This is a nanobody against a bacterial HepT-like domain-containing protein.
Target sequence: MKELEQIAELIGEIHKTRFMLEKIDVFYREFKESDFAVLGKKRTTGIILAEILTDFYTCVETLFLRISQFFENSLKPDKWHSELLRKMTIDIEGVRKAVISDQSYAILVELMKFRHFKRYYFEFDYDWDKLEFLEKKYNDVRYLLNKDLDAFESFLKAQNLPVYIA
Starting nanobody, numbered sequentially along the chain: QVQLQESGGGLVQAGGSLRLSCAAAGRTVDDLTIGWFRQAPGKEREFVGTMFWSDGDTYYADSVKGRFIISRDNAKNTVYLQMNSLKPEDTAVYYCAALEDTPDDNFEYQYWGQGTQVTVSS

The predicted pose of the binder on its target:
Amino acid sequence: MKELEQIAELIGEIHKTRFMLEKIDVFYREFKESDFAVLGKKRTTGIILAEILTDFYTCVETLFLRISQFFENSLKPDKWHSELLRKMTIDIEGVRKAVISDQSYAILVELMKFRHFKRYYFEFDYDWDKLEFLEKKYNDVRYLLNKDLDAFESFLKAQNLPVYIA
Amino acid sequence: QVQLQESGGGLVQAGGSLRLSCAAAGRTVDDLTIGWFRQAPGKEREFVGTMFWSDGDTYYADSVKGRFIISRDNAKNTVYLQMNSLKPEDTAVYYCAALEDTPDDNFEYQYWGQGTQVTVSS
């Protein structure tokens, strides 16, 4: 069992992450309504969208690393990113509930792979069909992930309540 | 330590097909993201396609999409590049490369083969 102060700090990390994710989404919406509305599908607008997608994923992954470190970290060196993401779908008996749903996981894997290959995808031949596919996934996972994190925060708060309070 | 060896290059007429092999040693191919790159004379090396280790999902450059197919044979510890409907502009030295999923966010291909020449004649 973790001390109450440590659990409160992890809840604070979740709030900080969700704030940053909201700022990324505000920027995304502004981009869509301004630069993209004027320029359309260009190399420059593709770069901006790619950065939004990777910033979103990196922000989420950073939180998952903090959660993993809080509860126990046994990531494999040669499958580090994949293992971190997969562990977030699992109830770990006696330790913690799953952080994300299988639906969120499936989408986050796509974003992870995109970040993995962004340098090569961008430098050689930018595919707007792929970017649009990922943009749809980003919009879907924003909703799903908010619900997942609400549920996980509720789990953490239940650990924080004194047993003697009815 | 990962070692990669390409084979199967050669001369082929436009419209023809050729299959390249990338034999891996030191690690199994289903634990590695294996990519294919090519370099034509006087040009920079360009990305051709890759296969992600975990699910075998593939990703191709637009210039080869629909014509090239990456596959793997875990029993032979080998990744293949099936090249169909070849064009003279596909002429290049083809390299396979491997990437491990490490904590480093660089995502650079770390291990490279020696290359195999593919020449497509008109």
Every structure here, and every verdict on how well a nanobody binds, comes from a computed estimate of the interface, not from a measurement.

Q: The current lead is the starting nanobody. The first candidate makes the swaps T33I in CDR1, F52Y in CDR2 and F107Y in CDR3. What becomes of the modelled interface?

A: It holds about level, so the starting nanobody remains the current lead. There, the binder's T33 touches target F117, F52 lies against target M112, K113, H116 and F117, and F107 against H81, R115 and H116. In the candidate, I33 meets H116 instead, Y52 keeps only K113, and Y107 just grazes R119 and Y120. Elsewhere, binder Y59 gains contact with K113, and the backbone of D105 gains an H-bond to R119. Perhaps these gains offset the aromatic contact that is lost, but the three swaps cannot be separated.

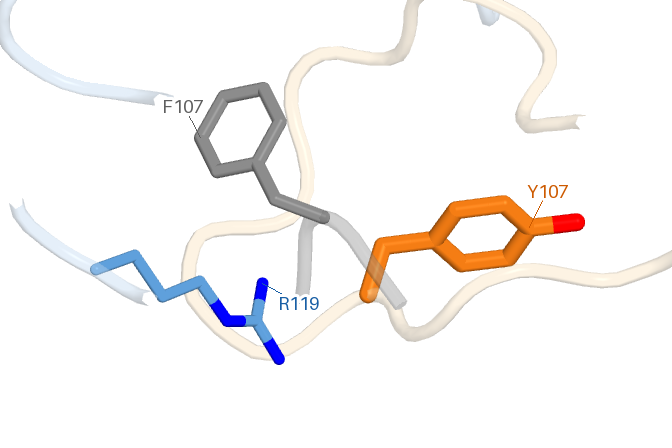
F107Y, with the old binder laid onto the new pose: old side chain gray, new one orange, target residue R119 blue. In every panel, a dashed line is a polar contact in that particular model; a bond that most other predictions lack is treated as absent in the text.

Q: From the same lead, a candidate combines T33S in CDR1 with P103F in CDR3. Does the interface gain or lose?

A: The modelled interface deteriorates, and the lead stays. In the lead, T33 rests on target F117 and P103 on target W80. The model places neither new side chain reliably, so the contacts cannot explain the result. One possible factor is that serine, smaller than threonine and without its methyl group, has less to offer the F117 ring. What P103F contributes is unknown.

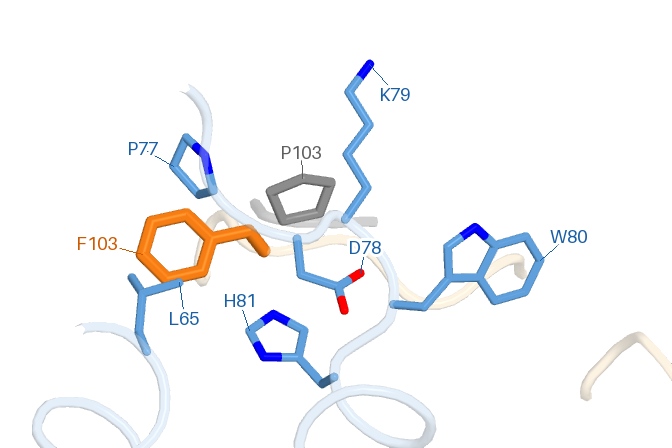
P103F, old side chain gray and new one orange, near target residues L65, P77, D78, K79, W80 and H81.

Q: The next candidate takes D31W in CDR1, F52H in CDR2 and P103W in CDR3, again from the starting nanobody. How does it fare?

A: Here too the modelled interface deteriorates, and the lead is unchanged. The lead's D31 forms a salt bridge with target K79, F52 covers M112, K113, H116 and F117, and P103 touches W80. None of the replacements has a dependable position in the model, so their own contacts are unknown. Histidine is smaller and more polar than phenylalanine, which may suit the greasy side chains of M112 and F117 less well, but the swaps came as a set and the blame cannot be assigned.

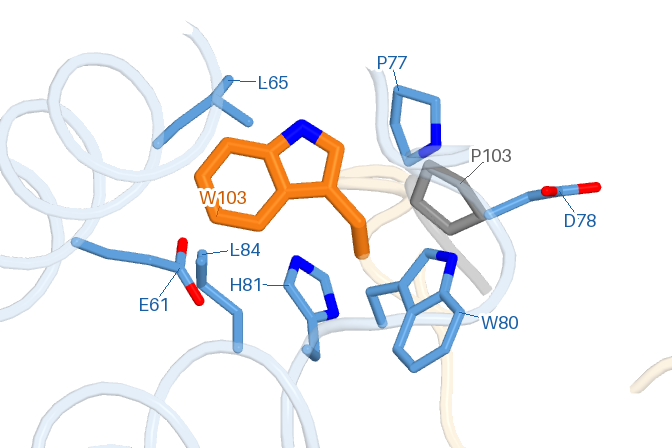
P103W, old side chain gray and new one orange, with target residues E61, L65, P77, D78, W80, H81 and L84.

Q: Now a single swap: D31N in CDR1 of the starting nanobody. How much does the salt bridge to target K79 matter?

A: Little, it seems: the modelled interface is about level, and the starting nanobody stays in the lead. Asparagine is close to aspartate in size but carries no charge, so the salt bridge goes, and N31 settles into no lasting contact with the target. Meanwhile binder Y59 picks up K113 and F107 picks up M112. With only one swap made, the likely reading is that the pairing with K79 adds little to predicted binding, or that those gains make up for it.

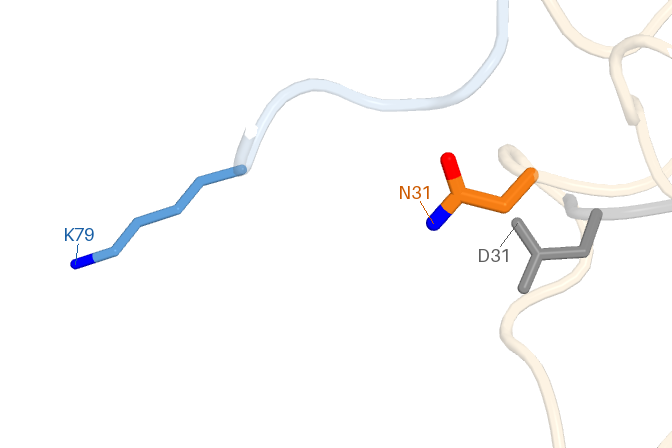
D31N, old side chain gray and new one orange, beside target residue K79.

Q: Suppose D31N is joined by two CDR3 swaps, D101Y and F107Y. What then?

A: The modelled interface improves, and this candidate becomes the current lead. The change is substantial: D101 had bonded through its backbone to target D78, K79 and W80, and through its side chain to H81 and S82. All of that goes, the binder shifts on the target, and Y101 lies against E83. F107 had touched H81, R115 and H116; Y107 contacts E61 and H-bonds to it, while its backbone H-bonds to R119. Tyrosine's hydroxyl, absent from phenylalanine, probably makes the E61 bond possible. Since D31N alone is about level, the gain seems to need at least one of the CDR3 swaps, but which one is not shown.

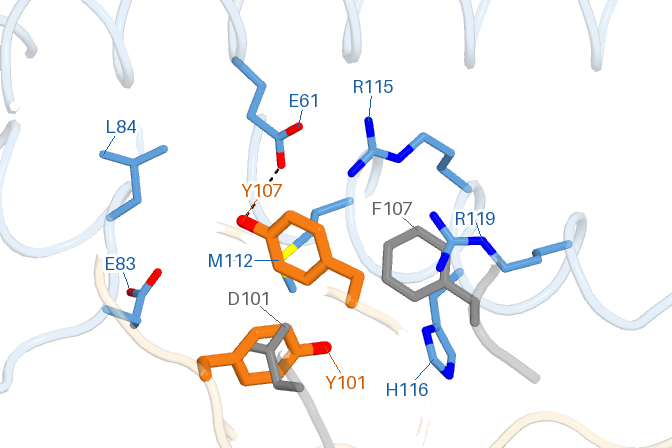
D101Y and F107Y, old side chains gray and new ones orange, with target residues E61, E83, L84, M112, R115, H116 and R119.

Q: On this new lead, a candidate makes P103E and Q110D, both in CDR3. Does added negative charge help?

A: Not visibly. The modelled interface stays about where it was, and the lead is kept. P103 only brushes target L65 and K87, whereas E103 forms a salt bridge with K87 and touches L84. It also sits near E72, another negative charge, and that repulsion may cancel some of the attraction. Position 110 has no lasting contact with the target before or after. Elsewhere, Y101 gains M112 and the backbone of Y107 an H-bond to Y120.

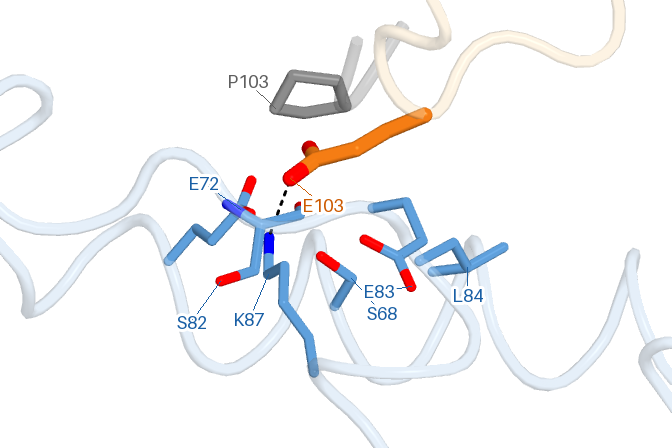
P103E, old side chain gray and new one orange, among target residues S68, E72, S82, E83, L84 and K87.

Q: T33P in CDR1, Y59F in CDR2 and Y101F in CDR3 are swapped together into the current lead. Can it spare two tyrosine hydroxyls?

A: The modelled interface deteriorates greatly, and the lead stands. T33 had only slight contact with target H116, and P33 has none that lasts. Y59 had covered K113, F114, F117 and K130; F59 keeps K113 and F117. At 101 the ring moves from E83 to L84, while W53 loses E83 and L99 gains H116. Without their hydroxyls, the two rings may be less at ease beside charged K130 and E83, though proline may be at fault as well.

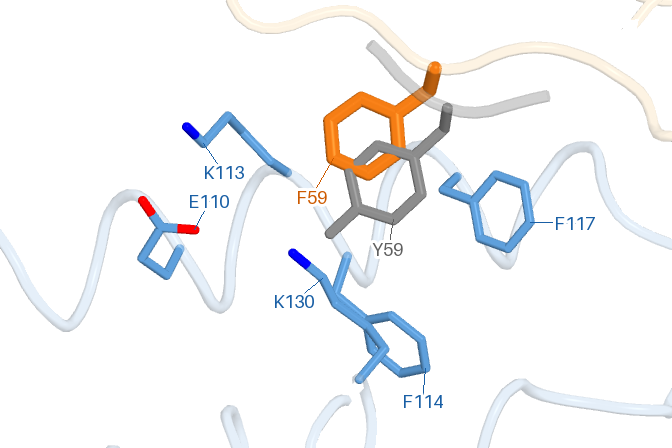
Y59F, old side chain gray and new one orange, with target residues E110, K113, F114, F117 and K130.

Q: Next come P103E, Y107M and Y109L, all in CDR3. Can greasy, ringless side chains replace the two tyrosines?

A: This candidate's modelled interface is far worse, so the lead does not change. M107 touches M112 and keeps the backbone H-bond to R119, but the H-bond and contact with E61 are gone. Y109 had H-bonded to H116 and lain against H116 and Y120; L109 keeps only Y120. E103 merely skims Q69 this time, and the salt bridge from binder K65 to target D127 is lost. A likely cause is that methionine and leucine lack the hydroxyl that lets tyrosine H-bond to E61 and H116.

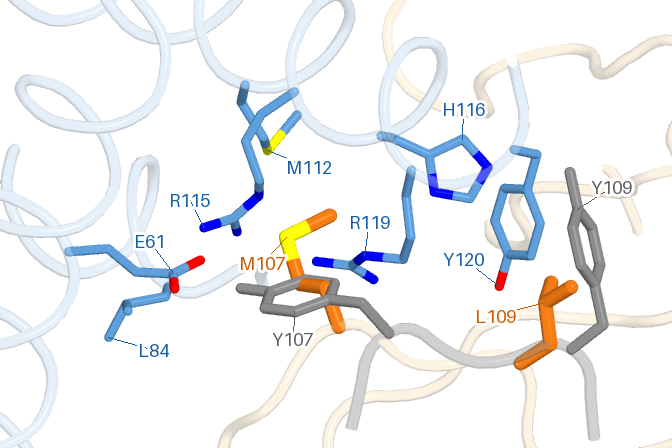
Y107M and Y109L, old side chains gray and new ones orange, with target residues E61, L84, M112, R115, H116, R119 and Y120.

Q: P103E returns, now paired with D57E in CDR2. What does one extra carbon in an acidic side chain do?

A: The modelled interface improves, and this candidate takes over as the current lead. D57 had a salt bridge with target K113; E57 bridges both K113 and K130, though it stays near the like charge of E110. E103 forms a salt bridge with K87 and an H-bond to S68, again close to E72. The backbone of Y107 gains an H-bond to Y120, while Y59 loses K113. Glutamate's greater length probably helps it reach the second lysine. P103E was about level beside Q110D, which hints at a role for D57E without proving it.

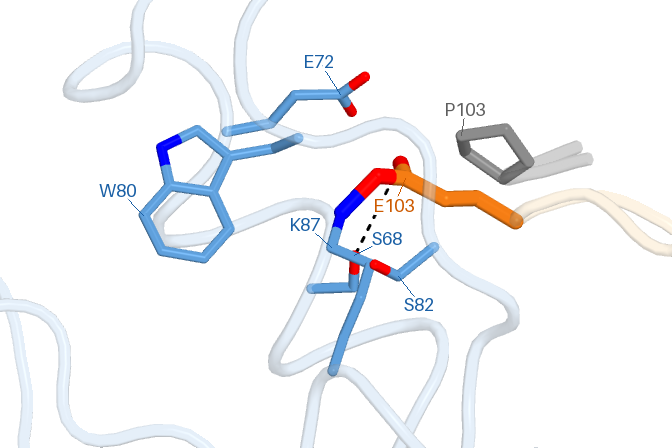
P103E, old side chain gray and new one orange, near target residues S68, E72, W80, S82 and K87.

Q: What if the lead takes F52V in CDR2 with E103F and Y107F in CDR3?

A: Its modelled interface deteriorates greatly, and the lead holds. In that lead, F52 lies against target K113 and H116, E103 bonds to S68 and K87, and Y107 touches R119 and makes backbone H-bonds to R119 and Y120. The new side chains have no reliable placement, so no contact-by-contact account is possible. One plausible loss is charge, since phenylalanine at 103 cannot form a salt bridge with K87.

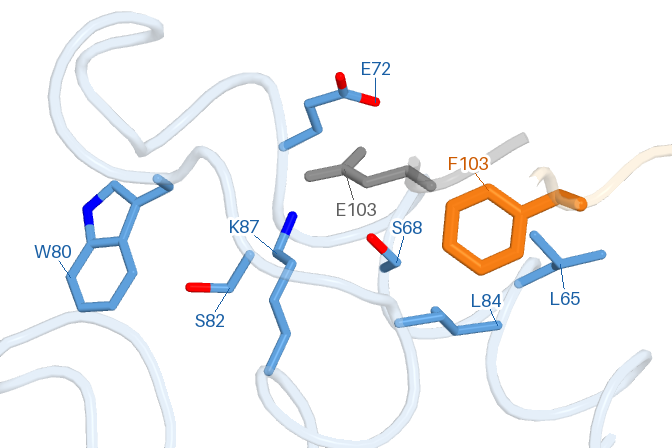
E103F, with the variant laid onto the earlier design's pose: old side chain gray, new one orange, target residues L65, S68, E72, W80, S82, L84 and K87 blue.

Q: Two more CDR3 swaps, L99G and Y101K, are tried on the lead. Could a lysine at 101 make use of target E83?

A: No salt bridge appears, and the modelled interface deteriorates, leaving the lead in place. Y101 had lain against M112, while K101 only skims E83. L99 had touched H116 lightly, and G99 does not hold on to it. W53 also loses M112, and the backbone of Y107 loses R119. Lysine has no aromatic ring to set against M112, which may be part of the cost; the share due to L99G is unknown.

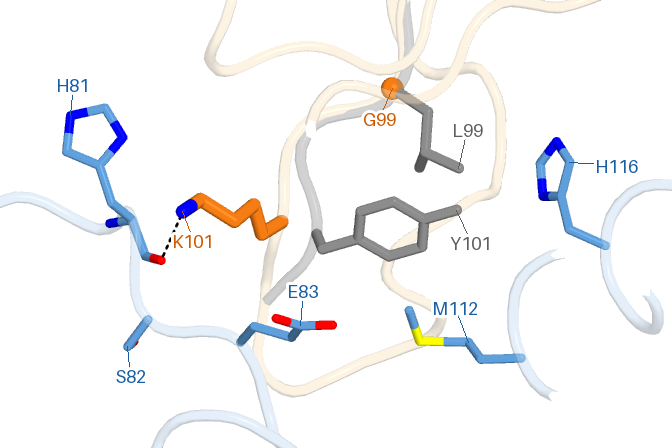
Y101K and L99G, old side chains gray and new ones orange, with target residues H81, S82, E83, M112 and H116.

Q: Y59L in CDR2 and Y109M in CDR3 remove two tyrosines from the lead. Is greasiness alone enough at these positions?

A: Apparently not, for the modelled interface becomes far worse and the lead is retained. Y59 had spread over target F114, F117 and K130, and L59 keeps only F117. Y109 had H-bonded to H116 and touched H116 and Y120, whereas M109 has just a backbone H-bond to Y120. D62 loses E123, and the backbone of Y107 loses R119. Both replacements lack the ring and the hydroxyl, so they probably cover less and bond less.

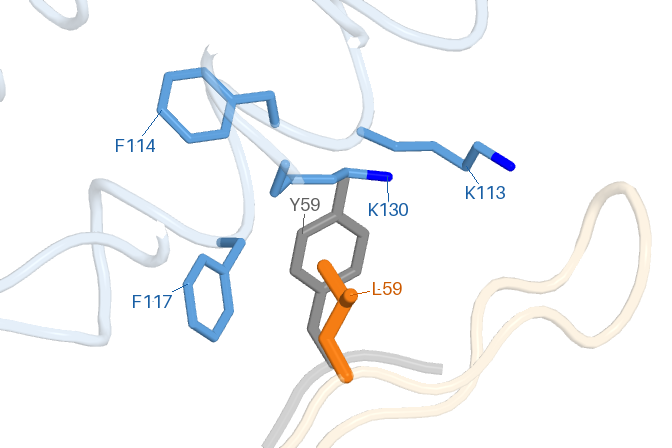
Y59L, old side chain gray and new one orange, against target residues K113, F114, F117 and K130.

Q: Two CDR2 swaps come next: T50N, and E57D, which restores the starting residue. Is the shorter acid good enough?

A: The modelled interface deteriorates greatly, and the lead remains. D57 still forms a salt bridge with target K113 and still sits near E110, but it no longer reaches K130, probably because it is shorter. Residue 50 brushes H116 before and after. Y107 gains an H-bond to E61, while W53 loses M112. The result agrees with the earlier gain from D57E, although T50N may share the blame.

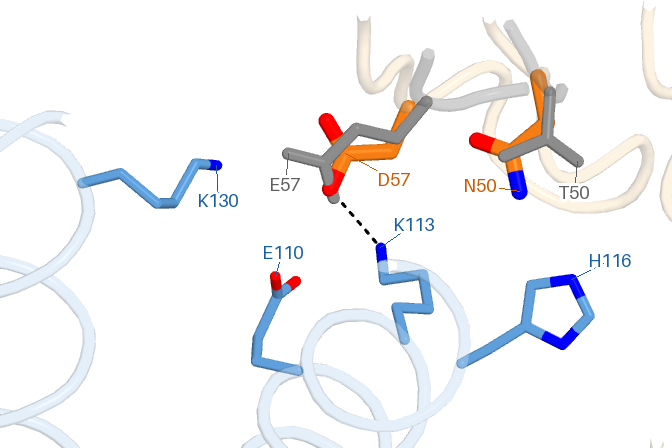
E57D and T50N, old side chains gray and new ones orange, with target residues E110, K113, H116 and K130.

Q: T33I in CDR1 is now tried by itself on the lead. What does a larger, greasier residue do there?

A: The modelled interface improves, and this candidate becomes the current lead. T33 had only light contact with target H116, and I33 lies firmly against it, probably because isoleucine offers more nonpolar surface. Y59 gains K113 and Y107 an H-bond to E61, while W53 loses E83 and M112 and the backbone of Y107 loses R119. As the only swap, T33I accounts for the gain in this setting; on the starting nanobody, alongside F52Y and F107Y, it brought none.

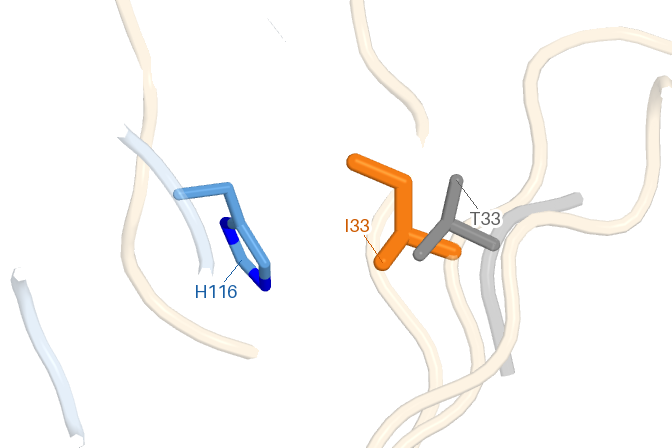
T33I, old side chain gray and new one orange, beside target residue H116.

Q: Finally, D55V and E57Q strip two negative charges from CDR2 of the lead. Does the interface tolerate that?

A: It does not: the modelled interface deteriorates greatly, and the lead is unchanged. D55 forms a salt bridge with target K113, and E57 with K113 and K130, although both sit near E110. Neither replacement is placed reliably. Valine and glutamine are uncharged, so they cannot form those salt bridges, which is the likely reason for the loss.

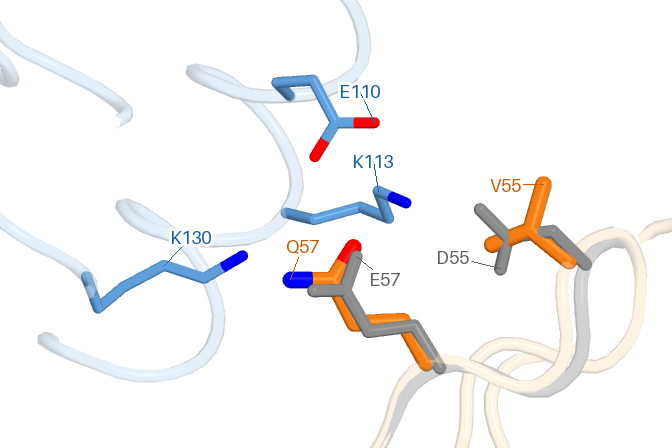
E57Q and D55V, with the variant laid onto the earlier design's pose: old side chains gray, new ones orange, target residues E110, K113 and K130 blue.

Q: Which design is best overall?

A: The T33I candidate. It differs from the starting nanobody by T33I, D31N, D57E, D101Y, P103E and F107Y, and its modelled interface is far better than the one at the start.
Final nanobody: QVQLQESGGGLVQAGGSLRLSCAAAGRTVDNLIIGWFRQAPGKEREFVGTMFWSDGETYYADSVKGRFIISRDNAKNTVYLQMNSLKPEDTAVYYCAALEYTEDDNYEYQYWGQGTQVTVSS

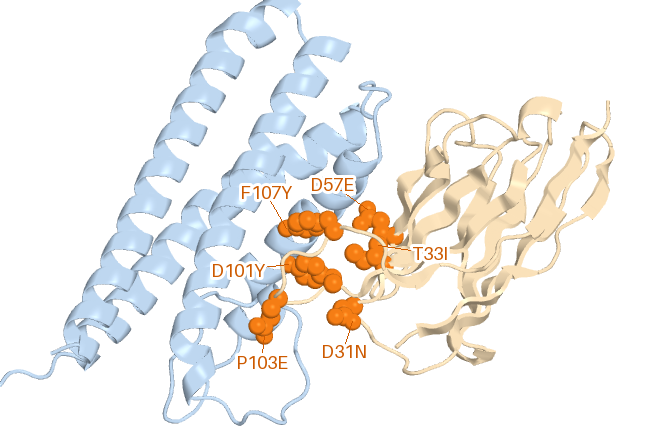
The whole final complex, target pale blue and binder pale orange, with the side chains that differ from the start as orange spheres.

Q: What does this target want from a binder?

A: The predictions favor greasy and aromatic side chains over target H116, F117 and Y120, supplied by I33, F52, Y59 and Y109 with framework F37 and F47. Isoleucine at 33 has the clearest support, having won alone. Tyrosine looks best at 59 and 109, where every replacement tried came with a large loss, though always alongside other swaps. Tyrosine also suits 107, near E61 and R119, and 101, near E83 and M112, with the same caution.

Around K113 and K130 the predictions favor negative charge: aspartate at 55 and glutamate, rather than the shorter aspartate, at 57. Glutamate at 103 can pair with K87, but its own benefit is unproven, since it was about level in one pairing and part of a gain in another. The salt bridge from D31 to K79 appears dispensable.

What to avoid, on these predictions, is removing the CDR2 acids, trading the tyrosines for ringless side chains, shrinking F52, or putting a large aromatic at 103. Most of these warnings rest on combined swaps, so single swaps would be the way to test them.